# Shaping a minibinder against an IrrE N-terminal-like domain

A tryptophan in a target loop offered a broad, flat ring for a binder to lean on. It belonged to an IrrE N-terminal-like domain-containing protein, whose binding site also held other tryptophans, several arginines and a group of acidic residues.

The target sequence: MLFHPWRWLTDRHPRIDVVWQELPGRRAGYWDGGRIIVLDPRLTQAGRRSTLAHELVHVERGLIPIDPVLLAKEERCVDEIAARQLITIDMLVDALRWCQRGTGAQLADEVWTDQHALNVRLATLTAVERRAIEDALADTEWVA

The starting design, a 76-residue minibinder: RRYRHKYLLEFYDAEHFTDTIERDGDDYRFEYRDNRLYIYKNGRLIKVVDLEIEDDGDVLVVYIDDDGNVEVEVEP

Modelled complex:
Amino acid sequence: MLFHPWRWLTDRHPRIDVVWQELPGRRAGYWDGGRIIVLDPRLTQAGRRSTLAHELVHVERGLIPIDPVLLAKEERCVDEIAARQLITIDMLVDALRWCQRGTGAQLADEVWTDQHALNVRLATLTAVERRAIEDALADTEWVA
Amino acid sequence: RRYRHKYLLEFYDAEHFTDTIERDGDDYRFEYRDNRLYIYKNGRLIKVVDLEIEDDGDVLVVYIDDDGNVEVEVEP
Repeated sequence: MLFHPWRWLTDRHPRIDVVWQELPGRRAGYWDGGRIIVLDPRLTQAGRRSTLAHELVHVERGLIPIDPVLLAKEERCVDEIAARQLITIDMLVDALRWCQRGTGAQLADEVWTDQHALNVRLATLTAVERRAIEDALADTEWVA
Repeated sequence: RRYRHKYLLEFYDAEHFTDTIERDGDDYRFEYRDNRLYIYKNGRLIKVVDLEIEDDGDVLVVYIDDDGNVEVEVEP
């Protein structure tokens, strides 16, 4: 079943409101620790999916460390959890079949996430998952 | 062999929705209003689908081929 961050929000966290605000720098969104998730209205769909999923993982974990070292560790954990929710092995296999020599950006588009989420998913593949992908791609009928 | 373009449309506003996706040099725009999904390719309307979206968080999967044939599937 495909992961749907907007459905996840409405079903599991109906008390949280999404507020649309242009954010400074390259900040895509944040959870305020309470009832508000802020998203930048300039995000693409892939950016919105990735950012909302990331913030909802923060909500589910309920933790926003103040200490910068602990915050960095929490962000890495949240990144991996969100990327695994956003990108299944089946999605990744399908995308790789379409992008036989595609760029990272093309592959991210095929799985409807930003580049960061894709990079995290690939970097955190388990041995079992790698084998599943290799087995699924063993028939190399690539587009010529 | 025809490449089938698959698009997710996650409705963050069930009353009125618009989104744009660039794929392979083509711009696709999706607009939902008045129980209709309007699909544009490079500014030209290619399909209108009658459907009802009840809640924020509902998801459609839209398949578009190179000939402009459109299939829409509601994701449960």

Each trial made one or more replacements in the best binder so far, called the reference. All structures and binding effects here were computed, and it would take experiments to confirm them.

## The first two strands and the target's arginines

Trial 1 made Leu8→Asp + Glu10→Gln in the binder's first strand. Leu8 had rested against the target's Leu2, Arg49 and Trp112, while Glu10 had touched target Pro5 and Trp6 and formed a salt bridge with Arg49. The pair was predicted to weaken binding, and the binder could no longer be placed reliably. Putting a charge in a greasy patch and neutralizing a salt bridge were both plausible causes.

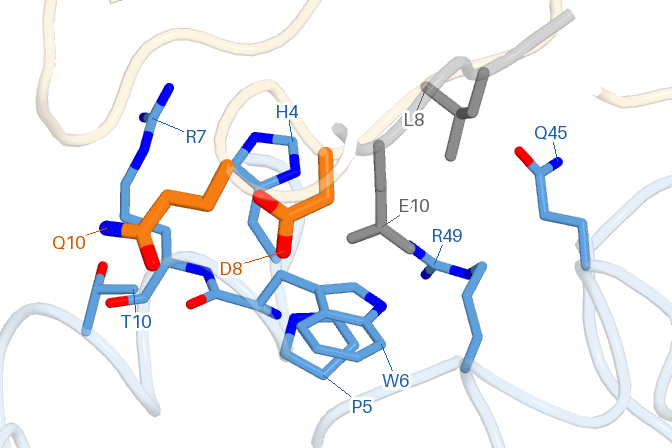
Leu8→Asp + Glu10→Gln overlaid on the earlier pose near target Pro5, Trp6 and Arg49, with old side chains gray, new ones orange and target residues blue. Throughout, dashed lines are the polar contacts of just the one model drawn; the text goes by what most predictions agree on, which may be fewer bonds.

In trial 2, Asp19→Val replaced a second-strand residue that had paired with the target's Arg48. Predicted binding was reduced, and no dependable bound arrangement emerged. Valine cannot offset an arginine's positive charge, so the missing salt bridge was the likely cost.

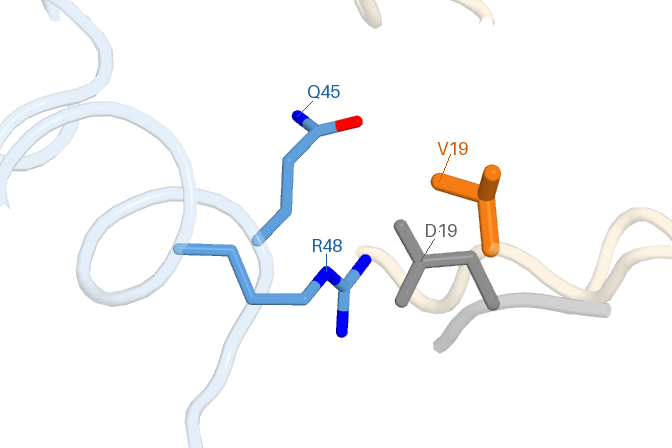
Asp19→Val overlaid on the earlier pose, beside target Gln45 and Arg48.

## The strands and the binder's tail

Trial 3 combined Arg23→Glu + Glu75→Ala. Arg23 had no consistent partner on the target, whereas Glu75, in the binder's tail, had lain against target His4 and hydrogen-bonded through its backbone to Arg7. By the model, this variant was less likely to bind. Its placement was uncertain, and either the charge reversal or the shorter tail side chain could have been responsible.

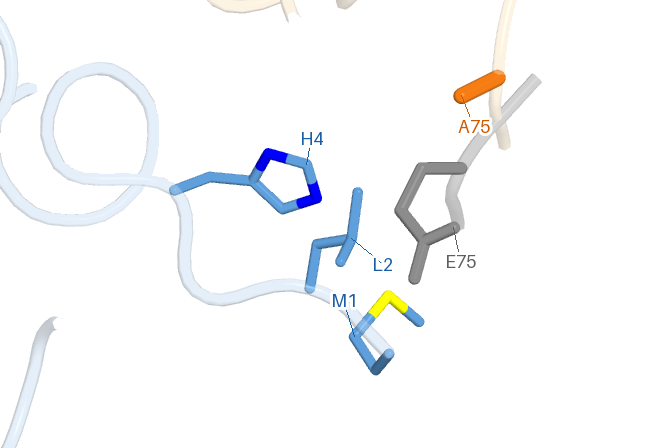
Glu75→Ala with target Met1, Leu2 and His4.

Leu8→Tyr + Asp19→Ala, in trial 4, changed the leucine nestled among target Leu2, Arg49 and Trp112, along with the aspartate facing target Arg48. The combination was predicted to weaken binding and yielded no trustworthy complex. Given trial 2, losing the aspartate may have been enough, which left the effect of the bulkier tyrosine unknown.

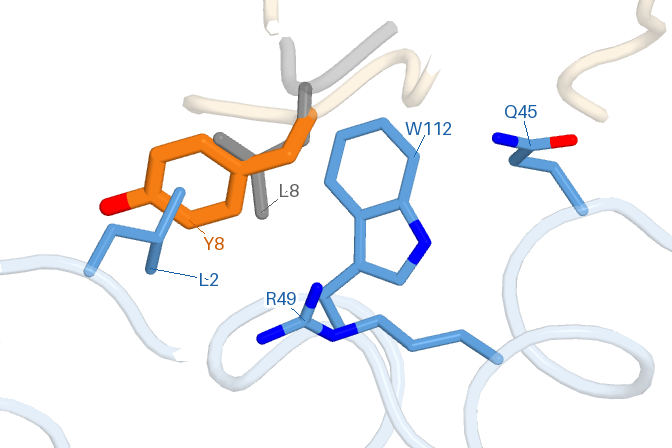
Leu8→Tyr among target Leu2, Gln45, Arg49 and Trp112.

## The rim beside the target's N-terminal region

Trial 5 made Asp56→Glu in a binder loop that had only grazed the target's Thr10. Predicted binding was essentially unchanged, so the starting design remained the reference. The longer glutamate stayed just as marginal. Elsewhere, binder Asp19 met target Gln45 and binder Arg23 hydrogen-bonded to the backbone of target Asp109, without evident benefit.

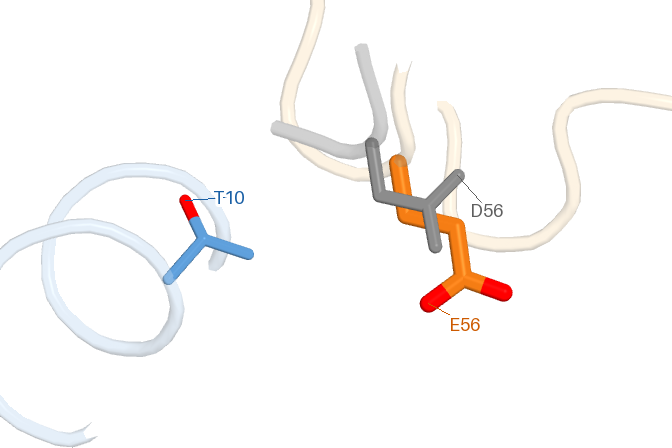
Asp56→Glu next to target Thr10.

Trial 6 swapped acids for amides with Asp19→Asn + Glu75→Gln. Asp19 had bridged to target Arg48, and Glu75 had contacted target His4 and Arg7. Predicted binding was reduced, with no clear position for the binder. Amides keep roughly the shape of the acids, so lost charge was the likely explanation, though the two positions were not separated.

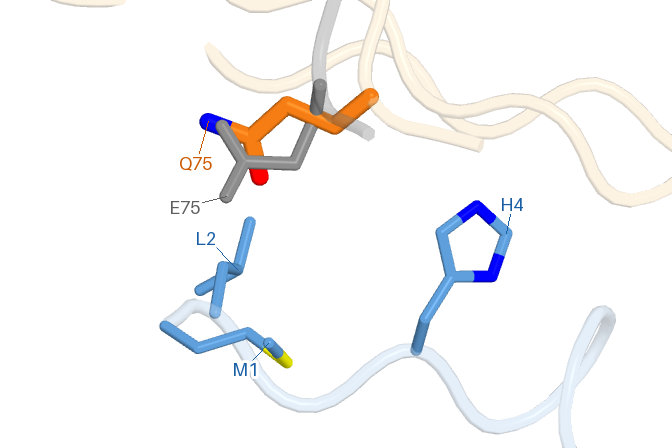
Glu75→Gln near target Met1, Leu2 and His4.

Trial 7 brought Arg23→Tyr + Gly57→Glu. Arg23 had lacked a stable target contact, and Gly57 had just brushed target Trp6 and Arg7. The model made this design less likely to bind and could not settle where it sat. The sparse original contacts did not explain the result.

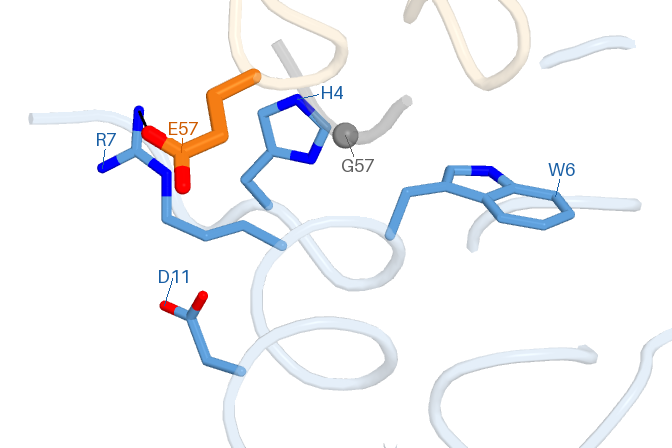
Gly57→Glu with target His4, Trp6, Arg7 and Asp11.

## Around the target's Trp112

Trial 8 introduced Lys6→Arg + Val61→Tyr. Lys6, on the first strand, had leaned on the target's Trp112, while Val61, on the sixth, had made no lasting target contact. Together they were predicted to strengthen binding greatly, and the variant became the reference.

Arg6 kept the contact with Trp112, and Tyr61 now reached the same ring. Binder Val59 moved its contact from target His4 to Leu2, and binder Glu75 gained a hydrogen bond to His4. Arginine's flat, charged tip and tyrosine's ring both suit a tryptophan surface, so fuller coverage of Trp112 probably helped, although neither replacement was tested alone.

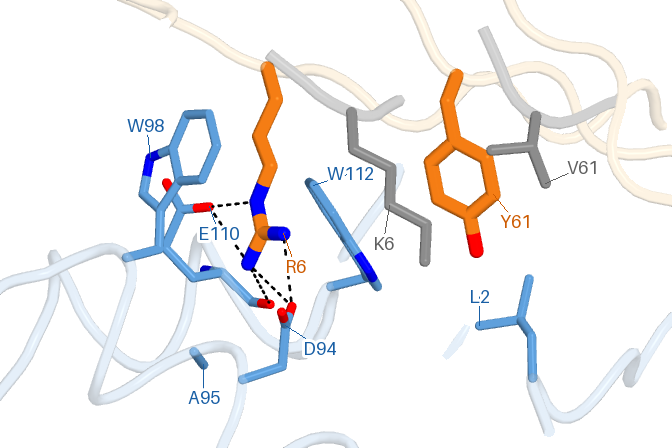
Lys6→Arg + Val61→Tyr with target Asp94, Trp98, Glu110 and Trp112.

In trial 9, Tyr7→Phe removed the hydroxyl from a residue at the very edge of target Trp112. Predicted binding improved, and this replacement joined the previous two in the reference. Phe7 still only skimmed the tryptophan, while binder Val59 regained its contact with target His4. The local contacts gave no clear explanation, so the benefit may have been indirect.

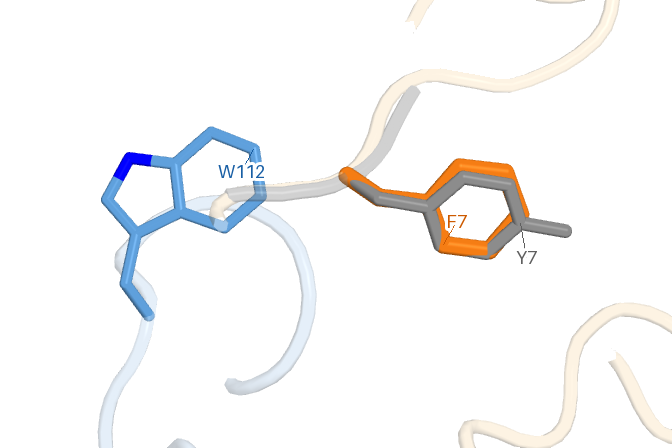
Tyr7→Phe beside target Trp112.

## The sixth strand and the target's Arg7

Asp58→Tyr, trial 10, altered a residue that formed a salt bridge with target Arg7 in the reference. It was predicted to weaken binding. Tyr58 made only glancing contact with target His4 and Arg7, and binder Tyr12 came away from target Arg48. A new backbone hydrogen bond from binder Gly57 to Arg7 apparently could not make up for the lost charge pair.

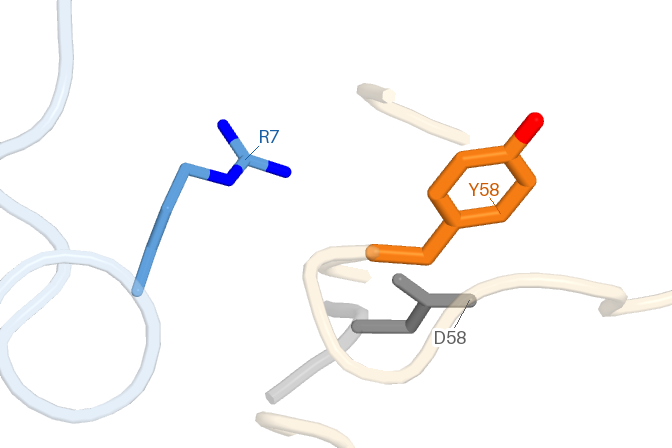
Asp58→Tyr next to target Arg7.

Trial 11 made Gly57→Tyr + Asp58→Tyr. The glycine had sat at the fringe of target His4, Trp6 and Arg7, beside the aspartate's bridge to Arg7. Predicted binding was reduced. Tyr57 did settle against Trp6 and Arg7, but Tyr58 scarcely reached the arginine, suggesting that added aromatic packing was no substitute for the salt bridge.

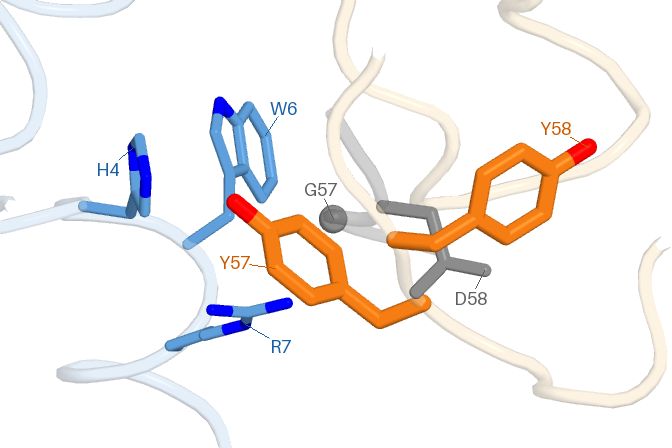
Gly57→Tyr + Asp58→Tyr with target His4, Trp6 and Arg7.

Trial 12 paired His5→Val + Val59→Gln. His5 had hardly met target Trp98, and Val59 had rested on target Leu2 and His4. Predicted binding stayed about level, and the reference was kept. Val5 remained peripheral, while Gln59 preserved the packing and added a hydrogen bond to the backbone of target Phe3. Losses elsewhere, including binder Glu75's hydrogen bond to target His4, may have offset that gain.

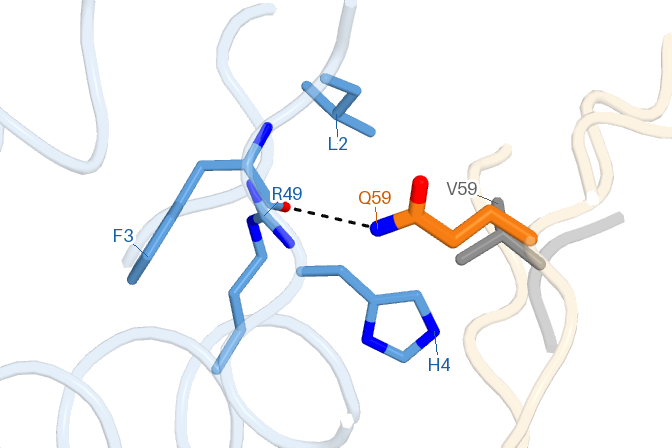
Val59→Gln among target Leu2, Phe3, His4 and Arg49.

## Between the target's Trp6 and Arg49

Trial 13 made Glu10→Met + Tyr12→Phe. Glu10 had lain against target Pro5 and Trp6, bridged to Arg49 and hydrogen-bonded through its backbone to Gln45. Tyr12 had touched target Trp6, Trp20 and Arg48. The variant was far less likely to bind, by the model. Phe12 kept those neighbors and added target Leu52, but Met10 lost the salt bridge, the hydrogen bond and the Trp6 contact. That pointed toward position 10, without ruling out a role for the missing tyrosine hydroxyl.

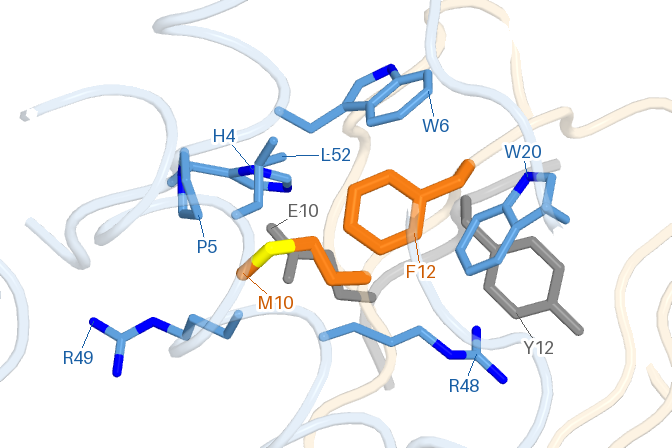
Glu10→Met + Tyr12→Phe with target Trp6, Trp20, Arg48, Arg49 and Leu52.

In trial 14, Glu10→Asp + Gly57→Glu shortened the partner of target Arg49 and enlarged the glycine near target Trp6 and Arg7. Predicted binding was sharply reduced. The binder shifted, with Asp10 leaving Arg49 for target His4, Gln45 and Trp112, and Glu57 finding no steady partner. Binder Asp13 gained a salt bridge to target Arg48, but binder Leu8, Tyr12 and Val59 each lost packing, which suggested a poorer overall fit.

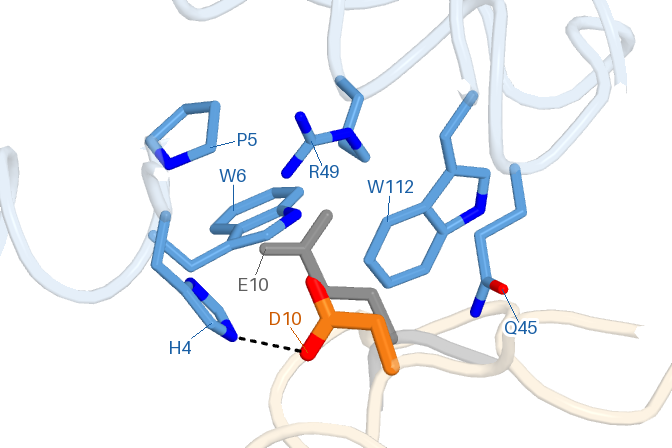
Glu10→Asp with target His4, Gln45, Arg49 and Trp112.

Trial 15 used Glu10→Asp + Asp24→Asn, changing the same partner of target Arg49 along with a loop residue that had barely reached target Gln106. The pair was predicted to weaken binding substantially. Asp10 retained the salt bridge this time, but lost the contact with target Pro5 and the backbone hydrogen bond to Gln45. Glutamate's extra reach therefore seemed to matter as well as its charge, though Asn24 could have contributed.

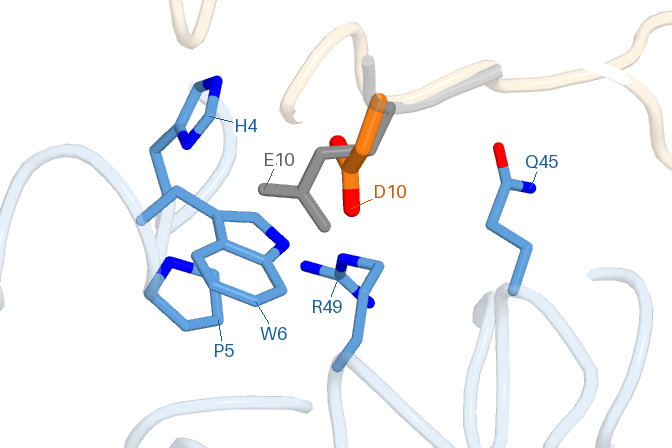
Glu10→Asp beside target Pro5, Trp6, Gln45 and Arg49.

## The target's acidic patch

Trial 16 combined Arg23→Tyr + Asp58→Tyr. In the current reference, Arg23 formed a salt bridge with target Asp109, as Asp58 did with target Arg7. Predicted binding was greatly reduced. Tyr23 had no stable contact, Tyr58 only brushed Arg7, and binder Arg6 lost its hold on target Trp98 and Glu110. The drop exceeded that for Asp58→Tyr alone, implying that Arg23 contributed.

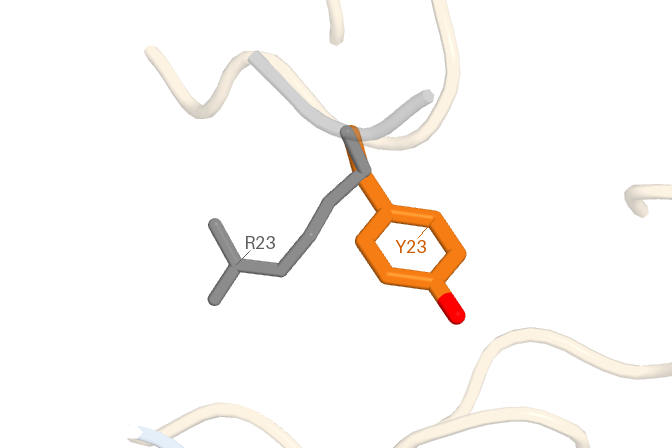
Arg23→Tyr with the old binder overlaid on the new pose and no target residue near enough to draw.

Trial 17 made Arg6→Ser + Pro76→Asn. In the reference, Arg6 bridged to target Asp94 and Glu110 while lying against Trp98 and Trp112, and Pro76 hydrogen-bonded through its backbone to target Arg7. By the model, the variant was much less likely to bind. Ser6 managed only a hydrogen bond to Glu110, and Asn76 had no consistent contact. Serine was probably too short to serve this acidic, aromatic patch, although the tail replacement may also have hurt.

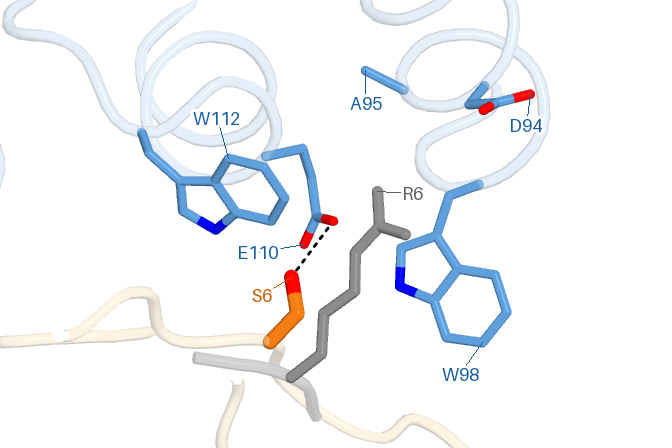
Arg6→Ser with target Asp94, Trp98, Glu110 and Trp112.

## The interface as a whole

The best design was the reference from trial 9, carrying Lys6→Arg + Tyr7→Phe + Val61→Tyr. Its predicted binding was greatly improved over the start, and its interface was modelled with confidence.

Its sequence: RRYRHRFLLEFYDAEHFTDTIERDGDDYRFEYRDNRLYIYKNGRLIKVVDLEIEDDGDVLYVYIDDDGNVEVEVEP

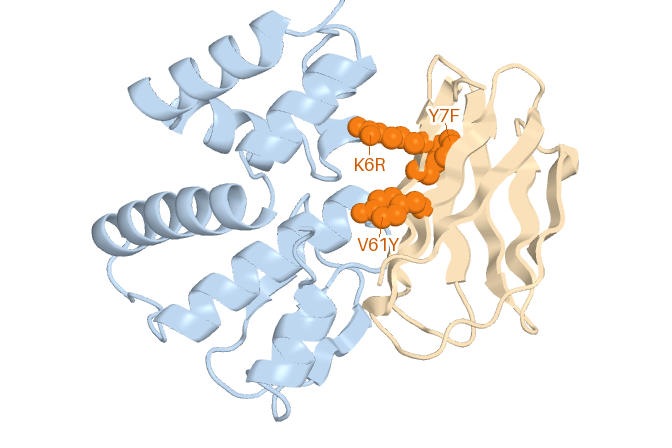
The final complex, with the target pale blue, the binder pale orange and side chains that differ from the start as orange spheres.

The predictions favored a binder that surrounded the target's Trp112 with arginine at position 6, leucine at 8 and tyrosine at 61, with phenylalanine preferred to tyrosine at 7. Binder Tyr12 covered target Trp6 and Trp20, and the tail met target His4 and Arg7. Matched charges completed the interface: binder Glu10, Asp19 and Asp58 faced target Arg49, Arg48 and Arg7 respectively, binder Arg6 faced target Asp94 and Glu110, and binder Arg23 faced target Asp109.

The clearest things to avoid were valine at 19 and tyrosine at 58, each of which removed an acid and reduced predicted binding on its own. Paired replacements also argued against neutralizing or shortening Glu10 and against giving up Arg6 or Arg23. Binder positions 5, 56 and 59 tolerated the replacements tried. Overall, the predictions favored added aromatic contact only in a design that kept its charged partners.